# Antibody Fv variants against a cupin domain-containing protein

Target, a cupin domain-containing protein: MKIVRVYSGDDGESHFEDVTAEEMVNIVNKVGSGDVTLGLRPSPSFSDYHNAPRLQYVVNLSGTAEFECADGTKCQMEPGDILVAEDLEGHGHIARSLGDTPRASLAVPLESKTR

Starting Fv: VH: EVQLVESGGGLVQPGGSLRLSCAASGFPFSKYYMNWVRQAPGKGLEWVGEIKTNILEYTTHYAESVKGRFTISRDDSKNSLYLQMNSLKTEDTAVYYCARLKFRRSDLKGELEYDVPWGQGTTVTVSS VL: DIVMTQTPLSLSVTPGQPASISCKSSQSLESLIGRDFLNWVLQKPGQSPQRLIYEASNRLSGVPDRFSGSGSGTDFTLKISRVEAEDVGVYYCMQDGDDPTFGQGTKLEIK

Predicted starting complex, target first:
């Protein structure tokens, strides 16, 4: 199980960082008030640079996702992997669904006072 | 060598104007938010304001004590940060520092391995 | 604004003895992933400020291991296990989770 955050640095660019098990425990304690949503996307698919729509974590349920930051770094997510999306402003990231298996994901809202 | 050098301080009368400069070297200046911090004689450190990067359209934030009177700008092609101070008051008397204040664990994995040291400061005296 | 309150404001320490400085914030400084955006900054006499500790407990390169930071949320502590003459100066806590704000400073002196 891979847990990765995508966040906006003080350079305005998105970056990836691995999340430890202890850090993920803190994240699950900060669930916000919003709808848990189910995302369904065809594969393959492409979403050009965009920001996270809200502070959330996304559990990949099926298909393979690939996220890309402007520095050329990429992060592939398999079923069971988790993306913590924090890049609410700045350049954002690219998202792709790879292969022929349609992507399903579960987005859980988060709440935090600091960034 | 990673360096910040402030200049442009001096003596000015209340109601006057002054422009401070900060020259940056040895790090990718254009990629970082930059800050002004001041220290009045015998007093503590006070944040003055912040300017963001090109991607965030150089948006600025200011402390309430200087809002509307001070303007931060930057020229990334010259690795320079500026502070335009208008309608100066005696309480603006201080040493002014430019600094990269925000520092995160992830920054140690990015393009800069070390914190950016504060500059030496430049002294502004507002006196009748 | 997040208000940072330091205690004590002045501290006189015999060389070789420990020192402890408290910092309280008016709001939690904890990030989503449980990191606390609290820094400790030292200004030695006649010098510019220098960062000692970031994210509450992480020492910058070159900072002696006699300096340690601890705490979380709103309550933070800087400890010096064995004070040396070179440690004199004013210590500030500073939060960088929002528009930065500083504590009032704690003056450390050798007696």
């Amino acid at each position: 199980m891979k847990i990765v955050r995508v966040y906006s640095g003080d350079d305005g660019e998105s970056h990836f960082e691995d999340v430890t098990a202890e850090e993920m425990v803190n994240i699950v304690n900060k669930v916000g008030s919003g709808d848990v949503t189910l995302g369904l996307r065809p594969s393959p698919s492409f979403s050009d640079y965009h920001n996270a729509p809200r502070l959330q974590y996304v559990v990949n349920l099926s298909g393979t996702a690939e996220f890309e930051c402007a520095d050329g770094t990429k992060c592939q997510m398999e079923p069971g992997d988790i993306l913590v999306a924090e890049d609410l402003e700045g350049h954002g990231h690219i998202a792709r669904s790879l292969g022929d298996t349609p992507r399903a994901s579960l987005a859980v809202p988060l709440e935090s006072k600091t960034r | 060598e990673v360096q910040l050098v402030e200049s442009g301080g001096g003596l000015v009368q209340p109601g006057g104007s002054l422009r401070l400069s900060c020259a940056a070297s040895g790090f990718p200046f254009s990629k970082y938010y930059m800050n002004w911090v001041r220290q009045a004689p015998g007093k503590g450190l006070e944040w003055v304001g912040e300017i963001k990067t090109n991607i965030l359209e150089y948006t600025t934030h200011y402390a309430e004590s200087v809002k509307g009177r001070f303007t931060i700008s930057r020229d990334d092609s010259k690795n320079s940060l500026y502070l335009q101070m208008n309608s100066l008051k005696t309480e603006d008397t201080a040493v002014y520092y430019c600094a990269r204040l925000k520092f995160r664990r992830s920054d140690l994995k990015g393009e800069l391995e070390y914190d950016v040291p504060w500059g030496q400061g430049t002294t502004v005296t507002v006196s009748s | 604004d997040i208000v940072m309150t330091q205690t004590p404001l002045s501290l006189s320490v015999t060389p070789g003895q420990p020192a402890s400085i408290s910092c309280k914030s008016s709001q939690s400084l904890e990030s989503l992933i449980g990191r606390d955006f609290l820094n400790w900054v030292l200004q030695k006499p006649g010098q510019s400020p220098q960062r000692l500790i970031y994210e509450a407990s992480n020492r910058l390169s070159g900072v002696p291991d006699r300096f340690s930071g601890s705490g979380s949320g709103t309550d933070f502590t800087l400890k010096i296990s064995r004070v040396e003459a070179e440690d004199v100066g004013v210590y500030y806590c500073m939060q960088d989770g929002d528009d930065p704000t500083f504590g009032q400073g704690t003056k450390l002196e050798i007696k």

Binder residues carry the prefix H: (heavy chain) or L: (light chain), and target residues have none. Numbering is sequential along each chain.

In the starting complex, the heavy chain meets acidic loops, with salt bridges from H:R100 to D10 and from H:K52 to E89. CDR-L1 lies against the helix bearing E23, I27 and K30, and also reaches the strand residues R5 and E17 and the C-terminal tail ending in R115.

All structures and binding changes here come from computer prediction rather than laboratory measurement. Each step mutates the parent, the best design so far, and is compared with it.

## The K30 helix and the E89 loop

Step 1 pairs H:S106R in CDR-H3 with L:L32S in CDR-L1 and is predicted to destabilize the complex severely. In the parent, H:S106 only grazes Y7, whereas L:L32 nestles among K30, L55, E86, L110 and S112. The variant has no reliable binding geometry. Serine probably leaves this partly nonpolar patch unfilled, but the step does not separate the two mutations, and neither is kept.

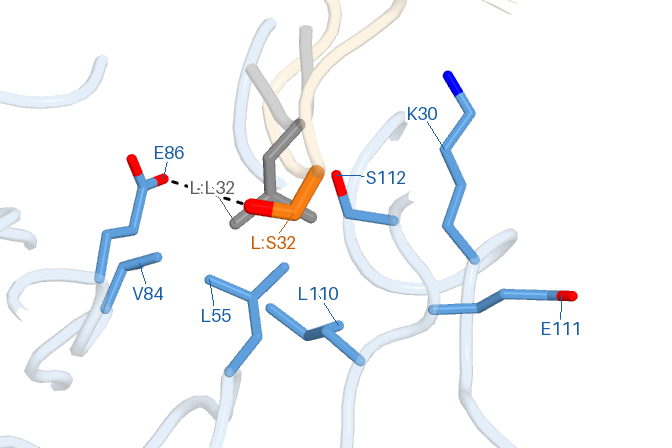
L:L32S near K30, L55, E86, L110 and S112, with the old side chain gray, the new one orange and target residues blue. The close-ups each come from a single predicted structure, whose polar contacts are dashed; the text goes by what most predictions agree on, which may be fewer bonds.

Step 2, L:S28D in CDR-L1, is computed to be favorable. Serine makes only marginal contact with T114, while aspartate forms a salt bridge with K30. Extra negative charge beside this lysine plausibly explains the gain, and the variant becomes the parent.

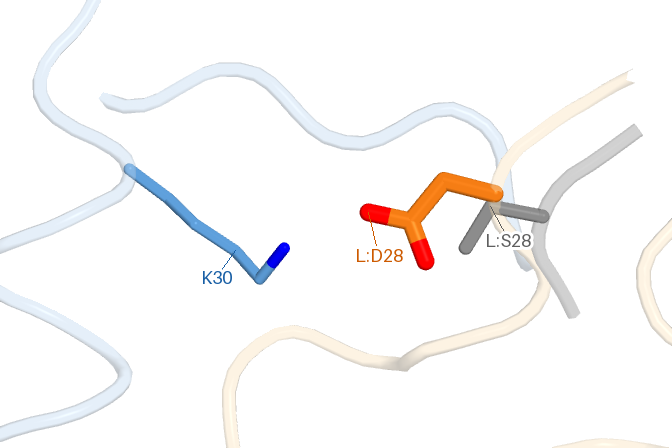
L:S28D and target residue K30.

In step 3, H:L56H in CDR-H2 is predicted to be very harmful and is dropped. Both side chains rest against E89, so the local contact does not explain the result. Elsewhere, hydrogen bonds from H:R104 to the R115 backbone and between the L:L32 and I27 backbones disappear, suggesting a wider shift in the fit.

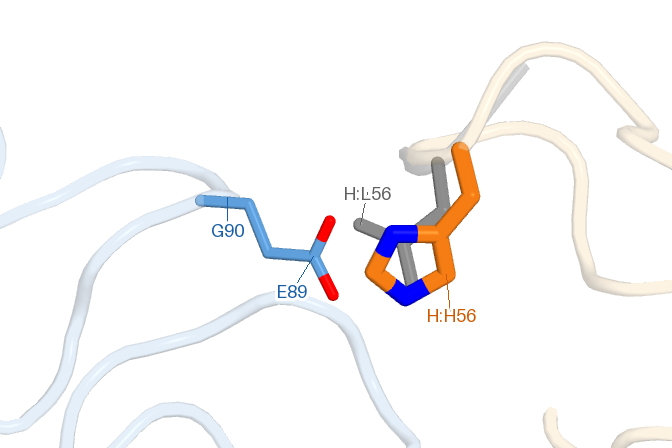
H:L56H beside target residues E89 and G90.

## The light-chain loops between helix and tail

Step 4 places L:G97R in CDR-L3 and is computed to be strongly unfavorable. The parent's glycine shares a main-chain hydrogen bond with R115, and the variant cannot be placed confidently. Arginine may crowd this close approach and repel R115. Glycine stays.

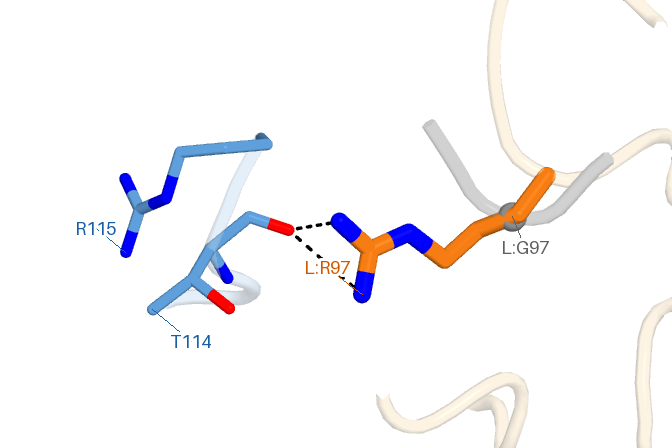
L:G97R beside target residues T114 and R115.

Step 5, L:L29T in CDR-L1, is predicted to destabilize the complex greatly. Leucine only brushes T114, so its target contacts do not account for the loss of a well-defined complex. It may instead support the loop's shape from within, and it is retained.

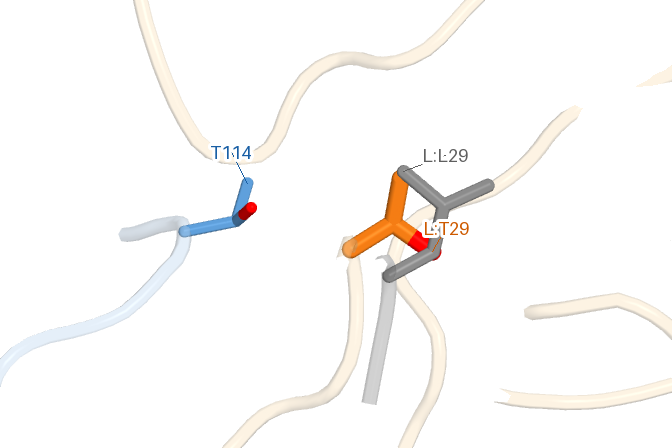
L:L29T and target residue T114.

Step 6 combines L:I33A in CDR-L1 with L:D98Y in CDR-L3, a pair predicted to be highly harmful. In the parent, L:I33 lies against R5, E23 and I27, and L:D98 forms a salt bridge with R115. The variant yields no dependable arrangement and is discarded. Lost packing, lost charge pairing or both could be responsible.

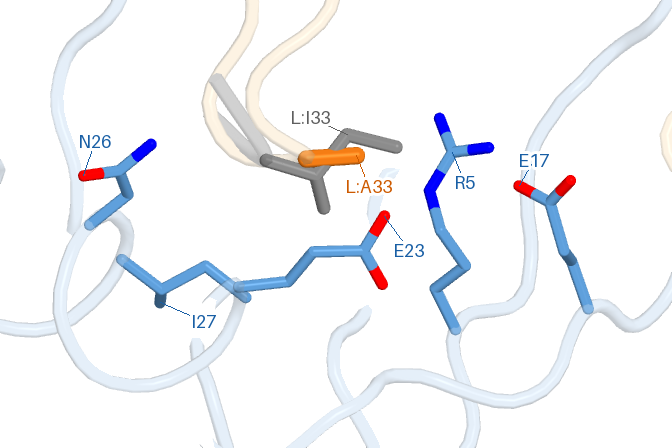
L:I33A laid onto the parent's pose, near target residues R5, E23 and I27.

In step 7, L:E30H in CDR-L1 is computed to be very unfavorable. Glutamate lies along K30 and pairs with its charge, while the histidine variant's position on the target is uncertain. A mostly neutral ring is probably a poor substitute for that carboxylate, and the parent stands.

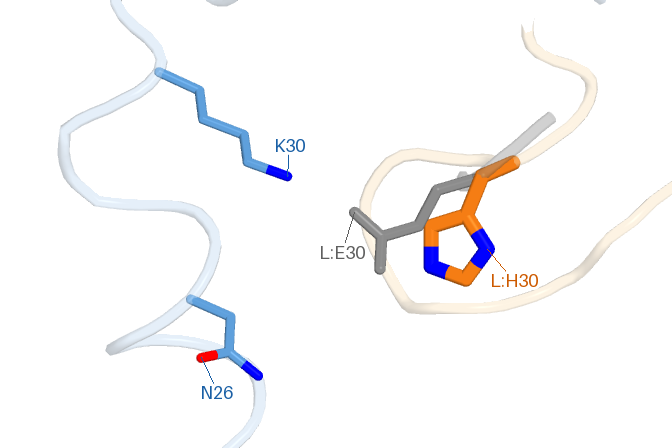
L:E30H beside target residues N26 and K30.

Step 8 introduces L:G97W and is predicted to destabilize the complex sharply. As with arginine, no trustworthy complex emerges, and the mutation is rejected. Because a charged and a neutral bulky residue both fail, lack of room where the backbone bonds to R115 is the simpler inference.

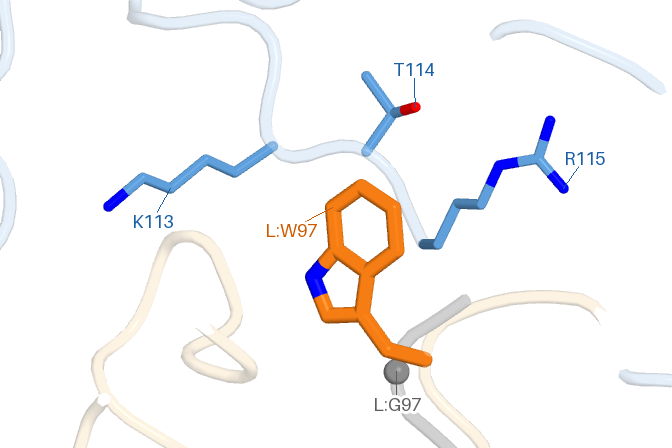
L:G97W with target residues K113, T114 and R115.

## CDR-H2 and the edges of CDR-L1

Step 9 joins H:I55L in CDR-H2 with L:E30A and is computed to be strongly unfavorable. The parent's H:I55 sits against G12, E13 and G90, and L:E30 pairs with K30. The variant's binding mode is unresolved. Leucine changes the side chain's branching and alanine removes a charge, but their effects cannot be told apart. Neither is carried forward.

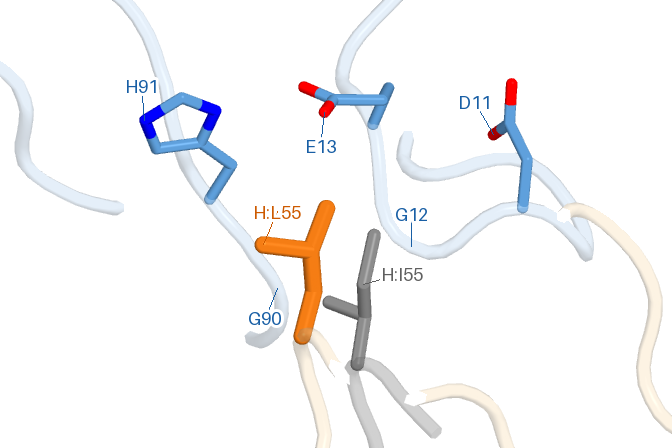
H:I55L near target residues G12, E13, G90 and H91.

Step 10, L:G34Q in CDR-L1, is predicted to be severely harmful. Glycine scarcely contacts N26, yet the glutamine variant lacks a credible bound structure. The loop may need glycine's small size or backbone freedom, though the contacts do not establish this. The parent is unchanged.

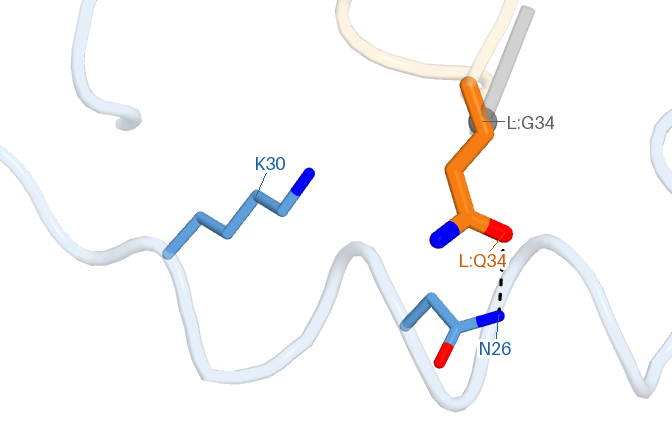
L:G34Q near target residues N26 and K30.

In step 11, L:D28Q is computed to be highly unfavorable. The K30 salt bridge gives way to glancing contact with K113 and T114. L:S31 gains a backbone hydrogen bond to T114, but L:L32 loses its bond to I27, and H:R104 and L:G97 lose theirs to R115. Aspartate stays, and its advantage over both serine and glutamine suggests that charge matters more here than polarity.

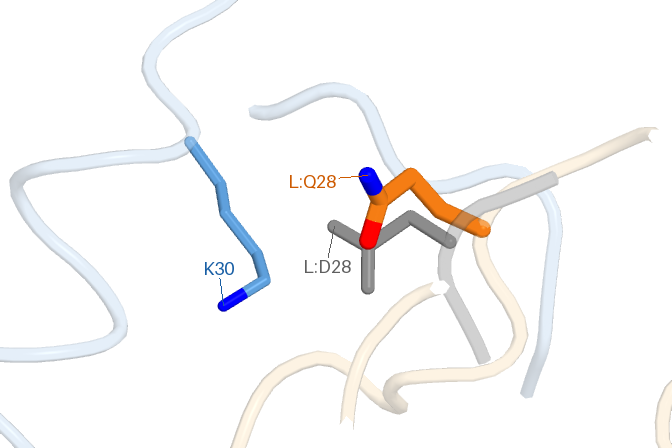
L:D28Q and target residue K30.

Step 12 combines H:L108I in CDR-H3 with L:F37Y in CDR-L1 and is predicted to stabilize the complex. Neither leucine nor isoleucine at H:108 makes steady contact with the target, and either aromatic ring at L:37 leans on T114. The contacts do not explain the gain or assign it to one mutation. Both conservative changes pass into the new parent.

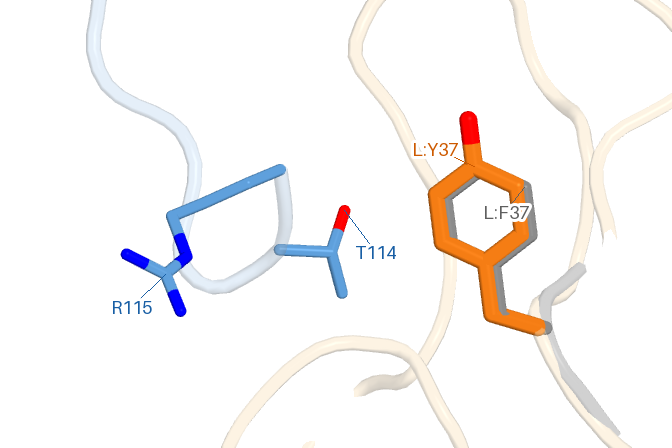
L:F37Y beside target residues T114 and R115.

## The heavy chain at the D10–D11 loop

Step 13, H:T53N in CDR-H2, is predicted to be helpful and is adopted. Threonine only skims D10, D11 and G12, whereas asparagine hydrogen-bonds to the D11 backbone, probably because its amide reaches farther. H:K31 loses its main-chain bond to D11, but H:K102 now settles against D10, and H:I108 against the target's Y7 and H15.

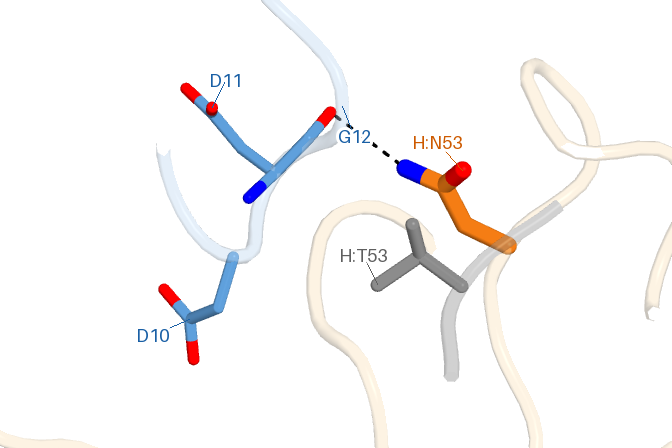
H:T53N with target residues D10, D11 and G12.

Step 14, H:N53A, is computed to be unfavorable. Alanine cannot make the side-chain hydrogen bond to D11 and has no lasting target contact. Packing of H:I55 with G90 and of H:I108 with the target's H15 also lapses, although L:S31 gains a backbone bond to N26. The result supports a role for the amide, and asparagine remains.

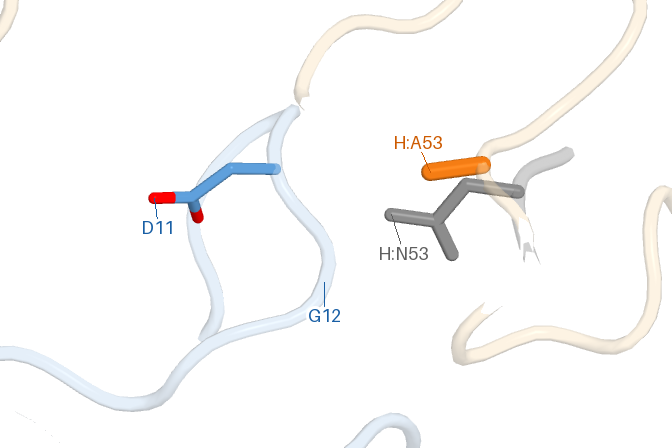
H:N53A beside target residues D11 and G12.

In step 15, H:Y33R in CDR-H1 is predicted to stabilize the complex. Tyrosine touches D10 and G12 and shares a main-chain hydrogen bond with D10; arginine lies against D10 and forms a salt bridge with it. H:K102 also gains a salt bridge to D10 as H:R100 loses its own, and new packing joins H:N53 to D11 and H:L56 to G12 in place of G90. Positive charge appears to suit this acidic loop, and the variant becomes the parent.

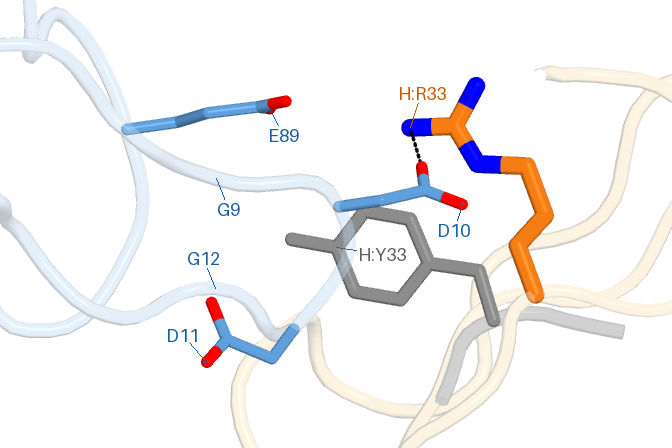
H:Y33R near target residues D10, D11, G12 and E89.

## The strands around R5 and E17

Step 16 pairs H:S106R with L:R35Q in CDR-L1 and is predicted to be harmful. In this parent, H:S106 hydrogen-bonds to R5 and E17. Arginine exchanges those bonds for a salt bridge with E17 while keeping a backbone bond to Y7. Glutamine at L:35 removes a like charge near R5 but gives up salt bridges to E17 and E23, and contacts around D10 also rearrange. The lost interactions may outweigh the new ones, although neither mutation is isolated. Both are set aside.

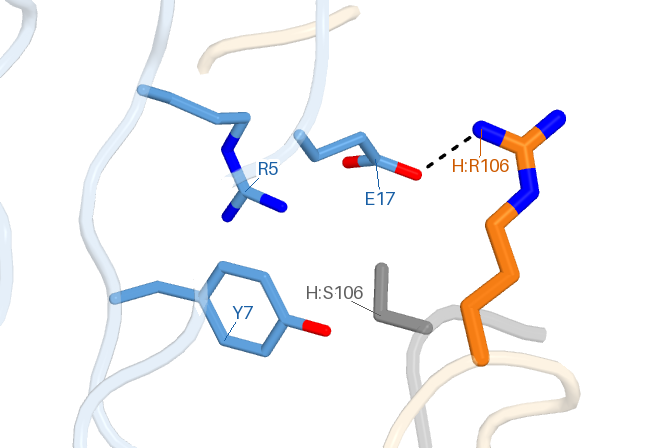
H:S106R with target residues R5, Y7 and E17.

## The whole interface

The best design is that of step 15, carrying H:Y33R, H:T53N, H:L108I, L:S28D and L:F37Y. Together these mutations are computed to be strongly favorable relative to the start.

Final Fv: VH: EVQLVESGGGLVQPGGSLRLSCAASGFPFSKYRMNWVRQAPGKGLEWVGEIKNNILEYTTHYAESVKGRFTISRDDSKNSLYLQMNSLKTEDTAVYYCARLKFRRSDIKGELEYDVPWGQGTTVTVSS VL: DIVMTQTPLSLSVTPGQPASISCKSSQDLESLIGRDYLNWVLQKPGQSPQRLIYEASNRLSGVPDRFSGSGSGTDFTLKISRVEAEDVGVYYCMQDGDDPTFGQGTKLEIK

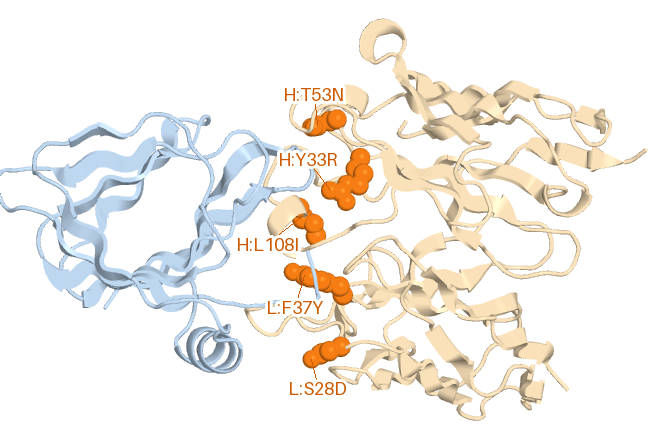
The final complex, with the target pale blue, the binder pale orange and side chains that differ from the start as orange spheres.

The predictions favor a binder that matches the target's charge patch by patch. At the acidic loops, they favor basic side chains, with H:R33 and H:K102 facing D10 and H:K52 facing E89. An amide at H:53 reaches the D11 backbone, and aliphatic H:I55 and H:L56 cover the surface around G12. Along the strands, the preferred combination is small, polar H:S106 with basic L:R35.

Around K30 and R115, the predictions favor acids: L:E30 and L:D28 near the lysine, although the latter's salt bridge is not evident in the final complex, and L:D98 and L:D99 at the arginine. Nonpolar L:L32 and L:I33 supply packing by the helix, and an aromatic ring at L:37 meets T114.

They argue against bulk at L:G34 or L:G97, neutral replacements for the acids near K30, histidine at H:56, and shrinking the aliphatic residues of CDR-L1, even L:L29, which hardly meets the target.